Minibinder design against a UTRA domain-containing protein from Gammaproteobacteria

Target sequence: MLRTRVGAPAKAAAALGLAEGDEVIKLRRLRLLNGSPVSLETTYIPPRFLPEPAELEHSLYALWQSRGIVPEDKHFLLKAVSCSDEVAELLNVPCGAPLLHIIQTSRNAQGEALEFSDILCRSDVYEFEVNG

Starting binder sequence: MEILLEEVDELVEEFIRELHKIDPDIKIKVFLDLVDGDDGDAYIPIILWFENDDDELEILQVDFVINLKKPDFKEEFRADLENVLKIYKKLKR

Here is the predicted structure of the unmutated complex.
Amino acid sequence: MLRTRVGAPAKAAAALGLAEGDEVIKLRRLRLLNGSPVSLETTYIPPRFLPEPAELEHSLYALWQSRGIVPEDKHFLLKAVSCSDEVAELLNVPCGAPLLHIIQTSRNAQGEALEFSDILCRSDVYEFEVNG
Amino acid sequence: MEILLEEVDELVEEFIRELHKIDPDIKIKVFLDLVDGDDGDAYIPIILWFENDDDELEILQVDFVINLKKPDFKEEFRADLENVLKIYKKLKR
Repeated sequence: MLRTRVGAPAKAAAALGLAEGDEVIKLRRLRLLNGSPVSLETTYIPPRFLPEPAELEHSLYALWQSRGIVPEDKHFLLKAVSCSDEVAELLNVPCGAPLLHIIQTSRNAQGEALEFSDILCRSDVYEFEVNG
Repeated sequence: MEILLEEVDELVEEFIRELHKIDPDIKIKVFLDLVDGDDGDAYIPIILWFENDDDELEILQVDFVINLKKPDFKEEFRADLENVLKIYKKLKR
């Protein structure tokens, strides 16, 4: 893990309570299940909650739990989007394919924002279930 | 179950050897959890870390859920690992 610190883009800064350009950790993750792409995730994290990005293994929440960092308040914004050419290549779907776009923010009990995640999921393999 | 885990291990080692031919400096970590019990499922997350041309961290997280009781699991797992190599070759360009 060589370099993960970037200036926060406007949407991430707003969600994290930071100014645009403030230092954040950026993680970009392509997830495969049994060899097939399922999602592309971009997560921004304030550096105080992930000071050593190399310590991240397969679960950020498991790492946080081990350090007493508890995401208690989660917010999700969901929408359908059309897949761009670049994302189509990464997810192995046709350009213009419908994707599930999930914007997730998490906060601890003190109200501090822990993450802002921009997630693009294949709609043909991903289901999001909500009980009301 | 011990013999089946050795076969999974052999396929993962072959995958790592092939991956190192593509990128000798890649950082890789493999986990193996035997998922409970009677179903015979194994959970194998494989994490690949690489830096792209923009100095951004790229993570390829490959989760496998393999039914070890399925007679053709080796052929399926090998094929899935080969597809991961193809995907990584595209990412490395």

All structures and binding effects described here are computed predictions, not measurements.

Variant 1. The model says F64R with D80S weakens the interface. Binder F64, in the third strand, and D80, in the second helix, both rest against the target's loop residue N34. R64 keeps that contact, but the shorter S80 makes no lasting one. Thinner cover around N34 may be the cost, though the two substitutions cannot be separated. The starting design remains the parent sequence, the best so far.

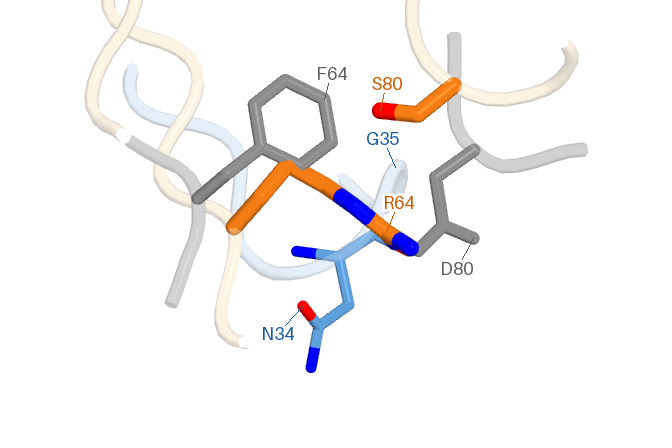
F64R and D80S near target N34 and G35, with old side chains in gray, new ones in orange and target residues in blue. Here and below, any dashes link polar atoms that lie close in one sampled model; the text goes by what most predictions agree on, which may be fewer bonds.

Variant 2. The I59V, V62Y variant is predicted to engage the target far less strongly than the parent sequence. In the parent's third strand, I59 forms backbone hydrogen bonds with target R28 and L30 and lies against R29, while V62 touches target L32. The variant has no reliable placement, so its contacts are unknown. Tyrosine may be too bulky for valine's space. Neither substitution is kept.

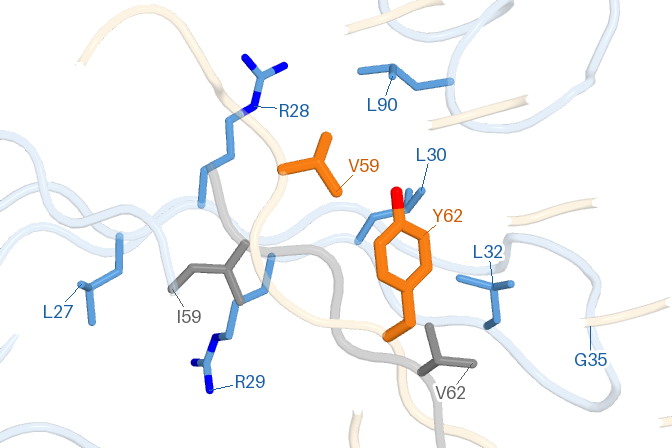
I59V and V62Y with target R28, R29, L30 and L32.

Variant 3. K27R with I59D pushes predicted binding downward. In the binder's first strand, K27 only grazes target M1, whereas R27 hydrogen-bonds to the backbone of target A54 and L56. D59 retains isoleucine's contacts, but binder P45 and Q61 lose interactions with target H58. Aspartate suits a strand less well than isoleucine, which could outweigh the new bonds. The parent sequence stands.

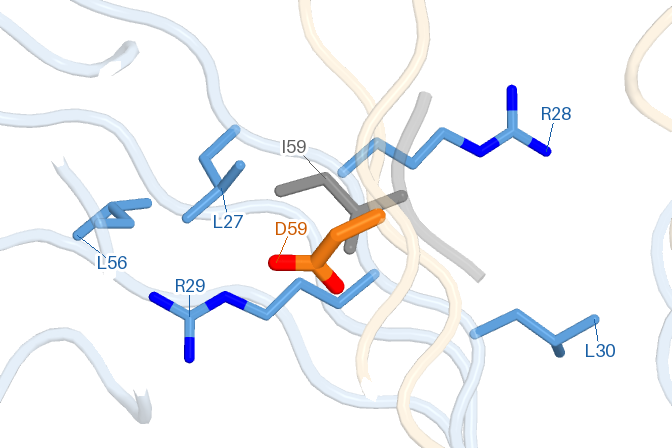
I59D with target L27, R28, R29 and L30.

Variant 4. In our computational screen, Y43K with E56R leaves predicted binding about unchanged. Binder Y43, in the second strand, only brushes target H58, and K43 has no persistent contact. R56 gives up glutamate's salt bridge to target K26 and lies against the like-charged K26 and R28. A new backbone bond between binder L57 and target K26 may compensate. The pair is not carried forward.

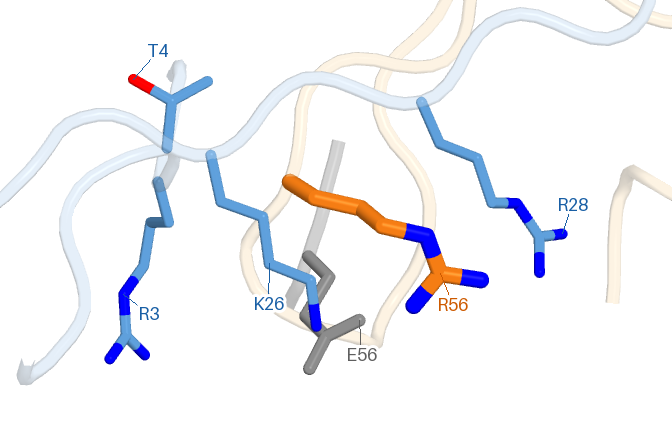
E56R with target R3, K26 and R28.

Variant 5. Put simply, L60F with Q61K makes the modelled binder stick far less tightly. Binder L60, midway along the third strand, sits against target L30 and L32, whereas F60 hardly reaches L30. Q61 hydrogen-bonds to target R29, R31 and the H58 backbone. K61 loses these bonds and the backbone pairing with L30, and brings positive charge close to R31. Both poorer hydrophobic fit and repulsion are plausible causes. Both substitutions are dropped.

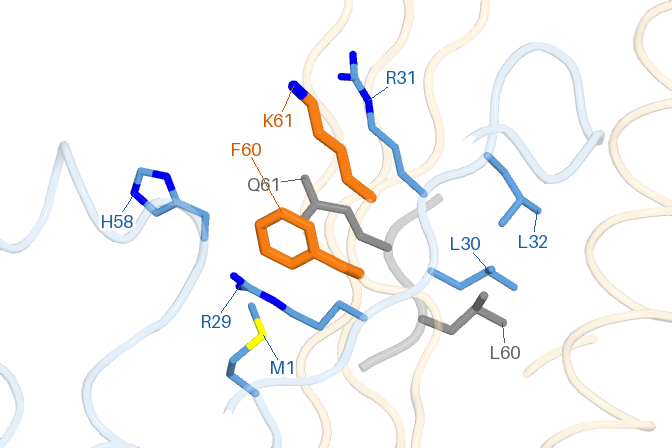
L60F and Q61K with target R29, L30, R31, L32 and H58.

Variant 6. The model says F31M with D63E leaves the interface about as strong as before. Binder M31, in the first strand, gives up phenylalanine's contacts with target E57 and H58, although binder W49 now reaches E57. E63 preserves aspartate's salt bridge to target R31 and its backbone bonds with L32 and N34. The ring at 31 appears dispensable here. The parent sequence is retained.

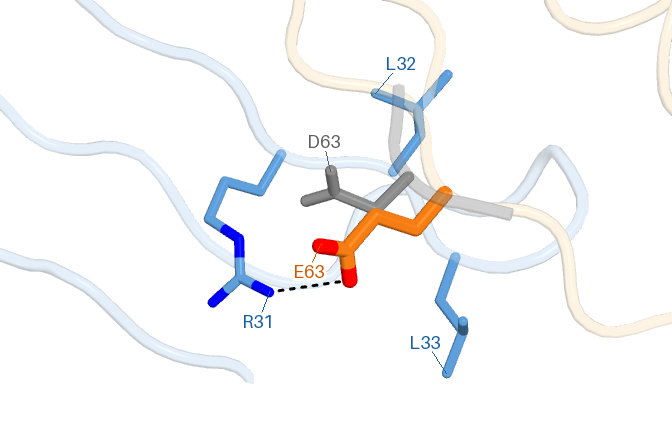
D63E with target R31, L32 and L33.

Variant 7. The V62R, V84I variant is expected to engage the target much less strongly than the parent sequence. Binder V62 and the helical V84 both touch target L32 in the parent, but the variant cannot be placed with confidence. A long, charged arginine seems ill suited to this hydrophobic cluster, and isoleucine could add crowding. As in variant 2, a large residue at 62 accompanies an uncertain pose. The pair is discarded.

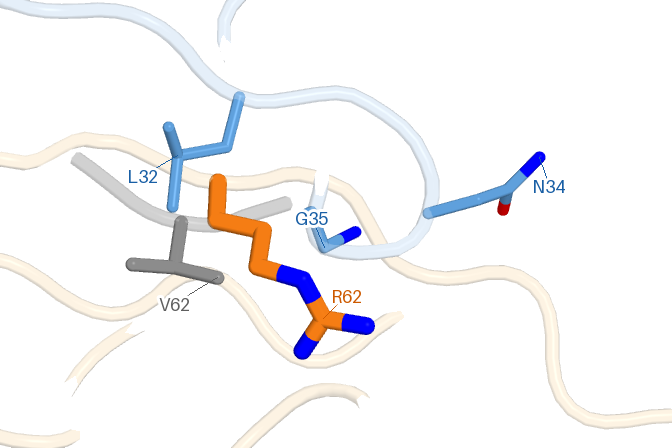
V62R with target L32, N34 and G35.

Variant 8. D63M with V65D moves predicted binding essentially nowhere. Binder M63 trades the salt bridge to target R31 for contact with L33, keeping the backbone bonds to L32 and N34. D65 makes the same backbone bond to target N34 as valine. This end of the third strand seems to rely mostly on its main chain. The parent sequence stays.

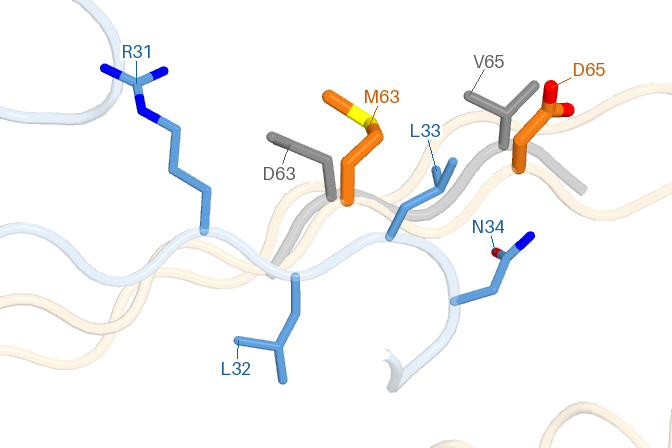
D63M and V65D with target R31, L32, L33 and N34.

Variant 9. In our computational screen, L60P with K90L is predicted to weaken binding greatly, and no dependable pose emerges. Binder K90, in the second helix, has no steady target contact in the parent, whereas L60 lies on target L30 and L32. Proline is the likelier cause, since it removes the leucine side chain, lacks a backbone NH and tends to distort strands. Neither substitution is kept.

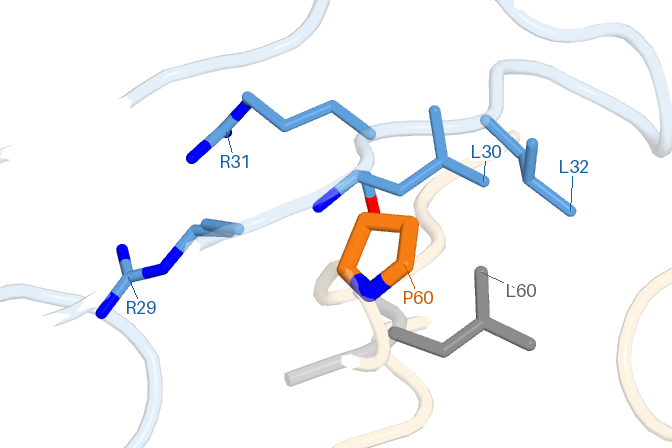
L60P, overlaid on the parent's pose, with target R29, L30, R31 and L32.

Variant 10. D63G with I87L is predicted to make the binder stick much less tightly. Binder G63 keeps its backbone bonds but has no salt bridge to target R31, a loss that variant 8 tolerates. In the second helix, L87 still touches target L32 but loses isoleucine's contact with P37. Glycine's flexibility, the altered helix fit or both could be responsible. The parent sequence stands.

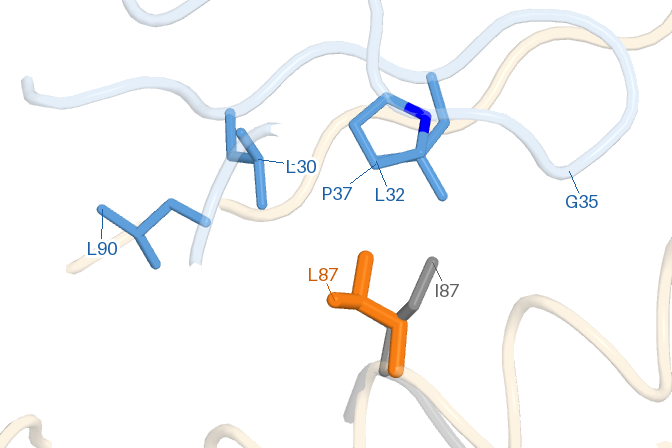
I87L with target L30, L32 and P37.

Variant 11. The model says L57W with E58D leaves interface strength roughly intact. Early in the binder's third strand, W57 loses leucine's contacts with target M1 and T4 and only skims R28. D58 replaces the salt bridge to target R28 with hydrogen bonds to its backbone. Binder W49 gains contacts with target R29, E57 and H58, perhaps balancing the losses. The pair is not adopted.

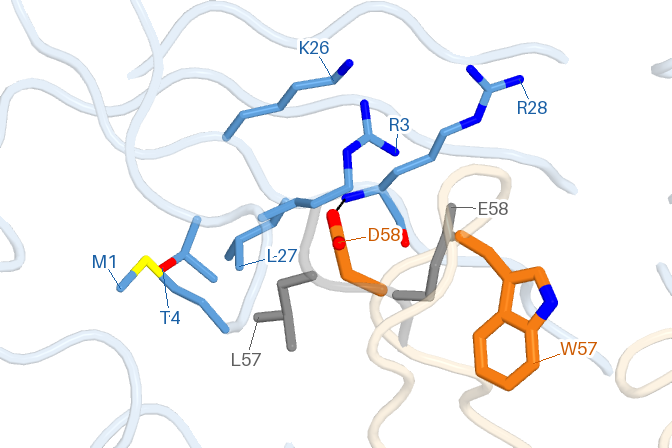
L57W and E58D with target M1, T4 and R28.

Variant 12. The I59N, F64H variant engages the target far less strongly than the parent sequence in the prediction. Binder N59 keeps its contacts with target R28, R29 and L30, and H64 still touches N34, so local contacts do not explain the drop. Binder P45 and Q61 again lose interactions with target H58. Together with variants 1 and 3, this hints that polar residues at 59 or 64 unsettle the strand. Both substitutions are dropped.

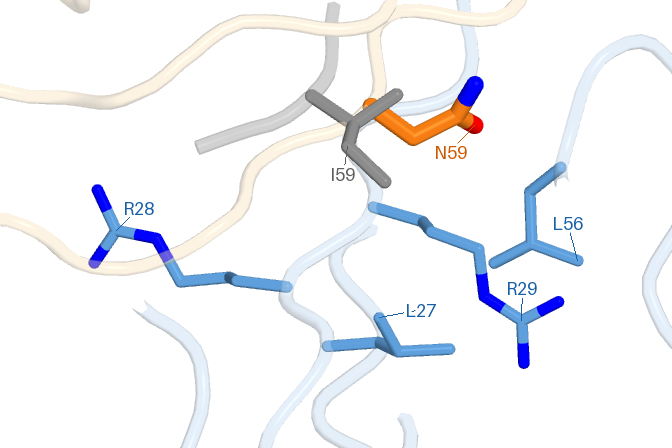
I59N with target L27, R28 and R29.

Variant 13. Basically, D63N with K90Q leaves predicted binding where it is. Binder N63 loses the salt bridge to target R31 but keeps the backbone bonds with L32 and N34. Q90, like lysine, has no lasting target contact. This supports the inference that position 63 does not need a negative charge. The parent sequence is retained.

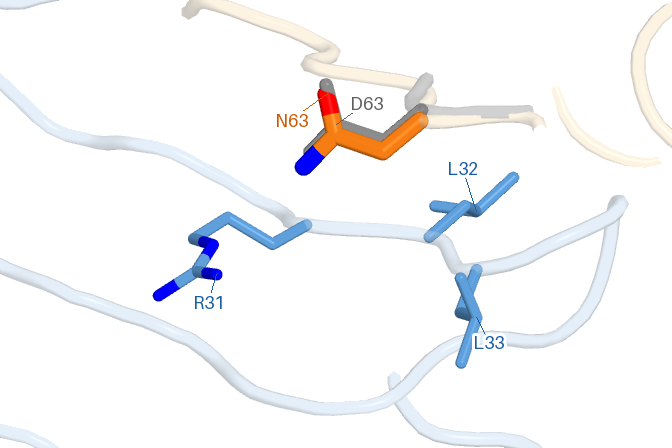
D63N with target R31, L32 and L33.

Variant 14. In our computational screen, D55E with E58K has little effect on predicted binding. Binder E55 exchanges aspartate's contact with target R3 for a backbone hydrogen bond involving R28. K58 loses the salt bridge to target R28 and pairs with its backbone instead. Even reversed charge is tolerated at 58, suggesting that this salt bridge contributes little overall. Neither substitution is carried forward.

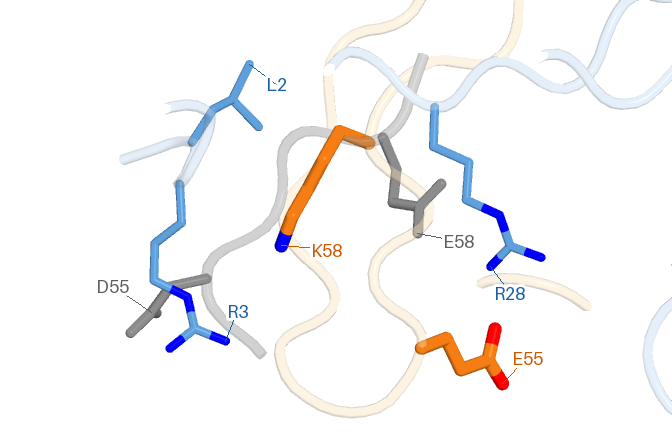
D55E and E58K with target L2, R3 and R28.

Variant 15. Put simply, E58M with Q61D makes the modelled binder stick more tightly. Binder M58 lies against target R28 without the salt bridge. D61 keeps the backbone bonds to target L30 and L32, rests against R29 and R31, and replaces glutamine's side-chain hydrogen bonds with a salt bridge to R29. An acid beside these arginines is a plausible gain, consistent with the drop when variant 5 puts lysine there, but M58 may also contribute. This variant becomes the parent sequence.

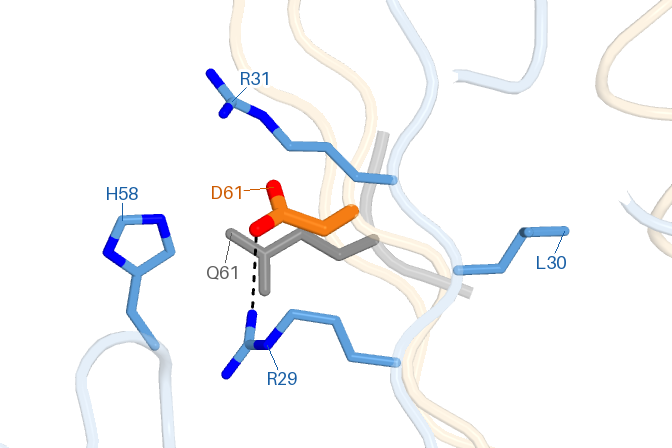
Q61D with target R29, L30, R31 and H58.

Variant 16. The model says K29R with W49V strengthens the interface further. In the binder's first strand, R29 keeps lysine's salt bridge to target E57 and adds contact with H58. In the second strand, V49 still touches target E57 but loses tryptophan's hydrogen bond to the L56 backbone. Binder D55 and L57 gain backbone bonds with target T4, perhaps because the smaller valine lets the target's N-terminal segment settle closer. Both substitutions enter the parent sequence, with the credit unresolved between them.

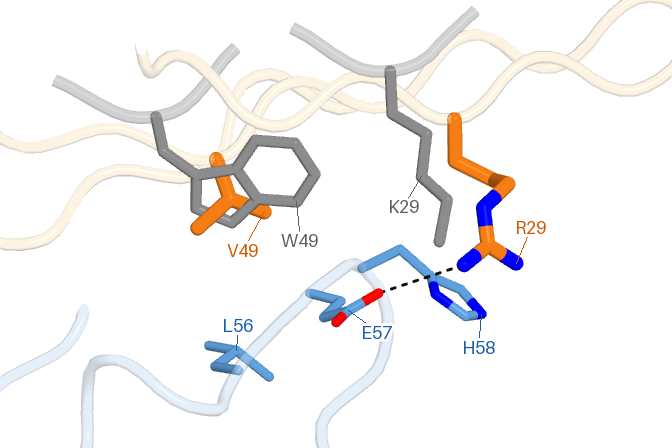
K29R and W49V with target L56, E57 and H58.

Variant 17. The L60E, D61N variant is predicted to engage the target far less strongly than the parent sequence, and its pose shifts. Binder E60 gives up leucine's hydrophobic contacts with target L30 and L32 and forms a salt bridge with R29. N61 loses that bridge and keeps only the backbone pairing with L32. Binder M58 now pairs with target L30, suggesting that the strand slips out of register. Neither substitution is kept.

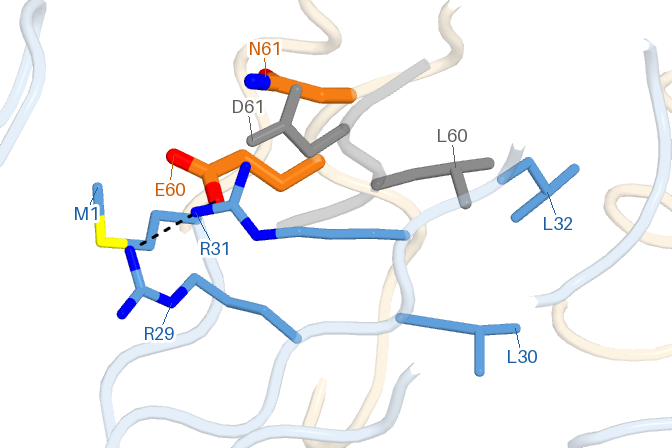
L60E and D61N with target R29, L30, R31 and L32.

The best design overall is variant 16, which carries K29R, W49V, E58M and Q61D. It is predicted to bind far better than the starting design, with a confidently modelled interface.

Final binder sequence: MEILLEEVDELVEEFIRELHKIDPDIKIRVFLDLVDGDDGDAYIPIILVFENDDDELMILDVDFVINLKKPDFKEEFRADLENVLKIYKKLKR

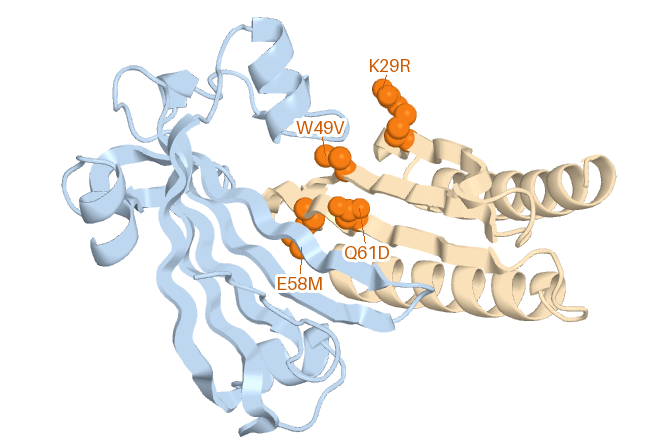
The final complex, with the target in pale blue, the binder in pale orange and side chains that differ from the start as orange spheres.

The predictions favor a binder whose third strand pairs with the target's backbone from R28 to N34, chiefly through binder positions 59, 61 and 63. They favor hydrophobic side chains of modest size along it: I59 against target L27 and R29, L60 against L30 and L32, and V62 against L32. The binder's helical V84, I87 and L91 complete this patch over target L30, L32 and P37, while F64 and D80 cover N34. The preferred design also has aspartate at 61 beside target R29 and R31, methionine at 58 against R28, and arginine at 29 and valine at 49 facing the target's E57 loop.

Binder positions 55 to 58 accept varied side chains, and 63 accepts glutamate, methionine or asparagine, so not every nearby target charge appears to need a partner. Because every variant carries a pair of substitutions, these preferences are inferences. The predictions argue against replacing L60 with an aromatic, proline or acid, and against large residues at 62 or positive charge at 61. They also suggest caution with polar residues at 59 or 64, glycine at 63 and leucine at 87.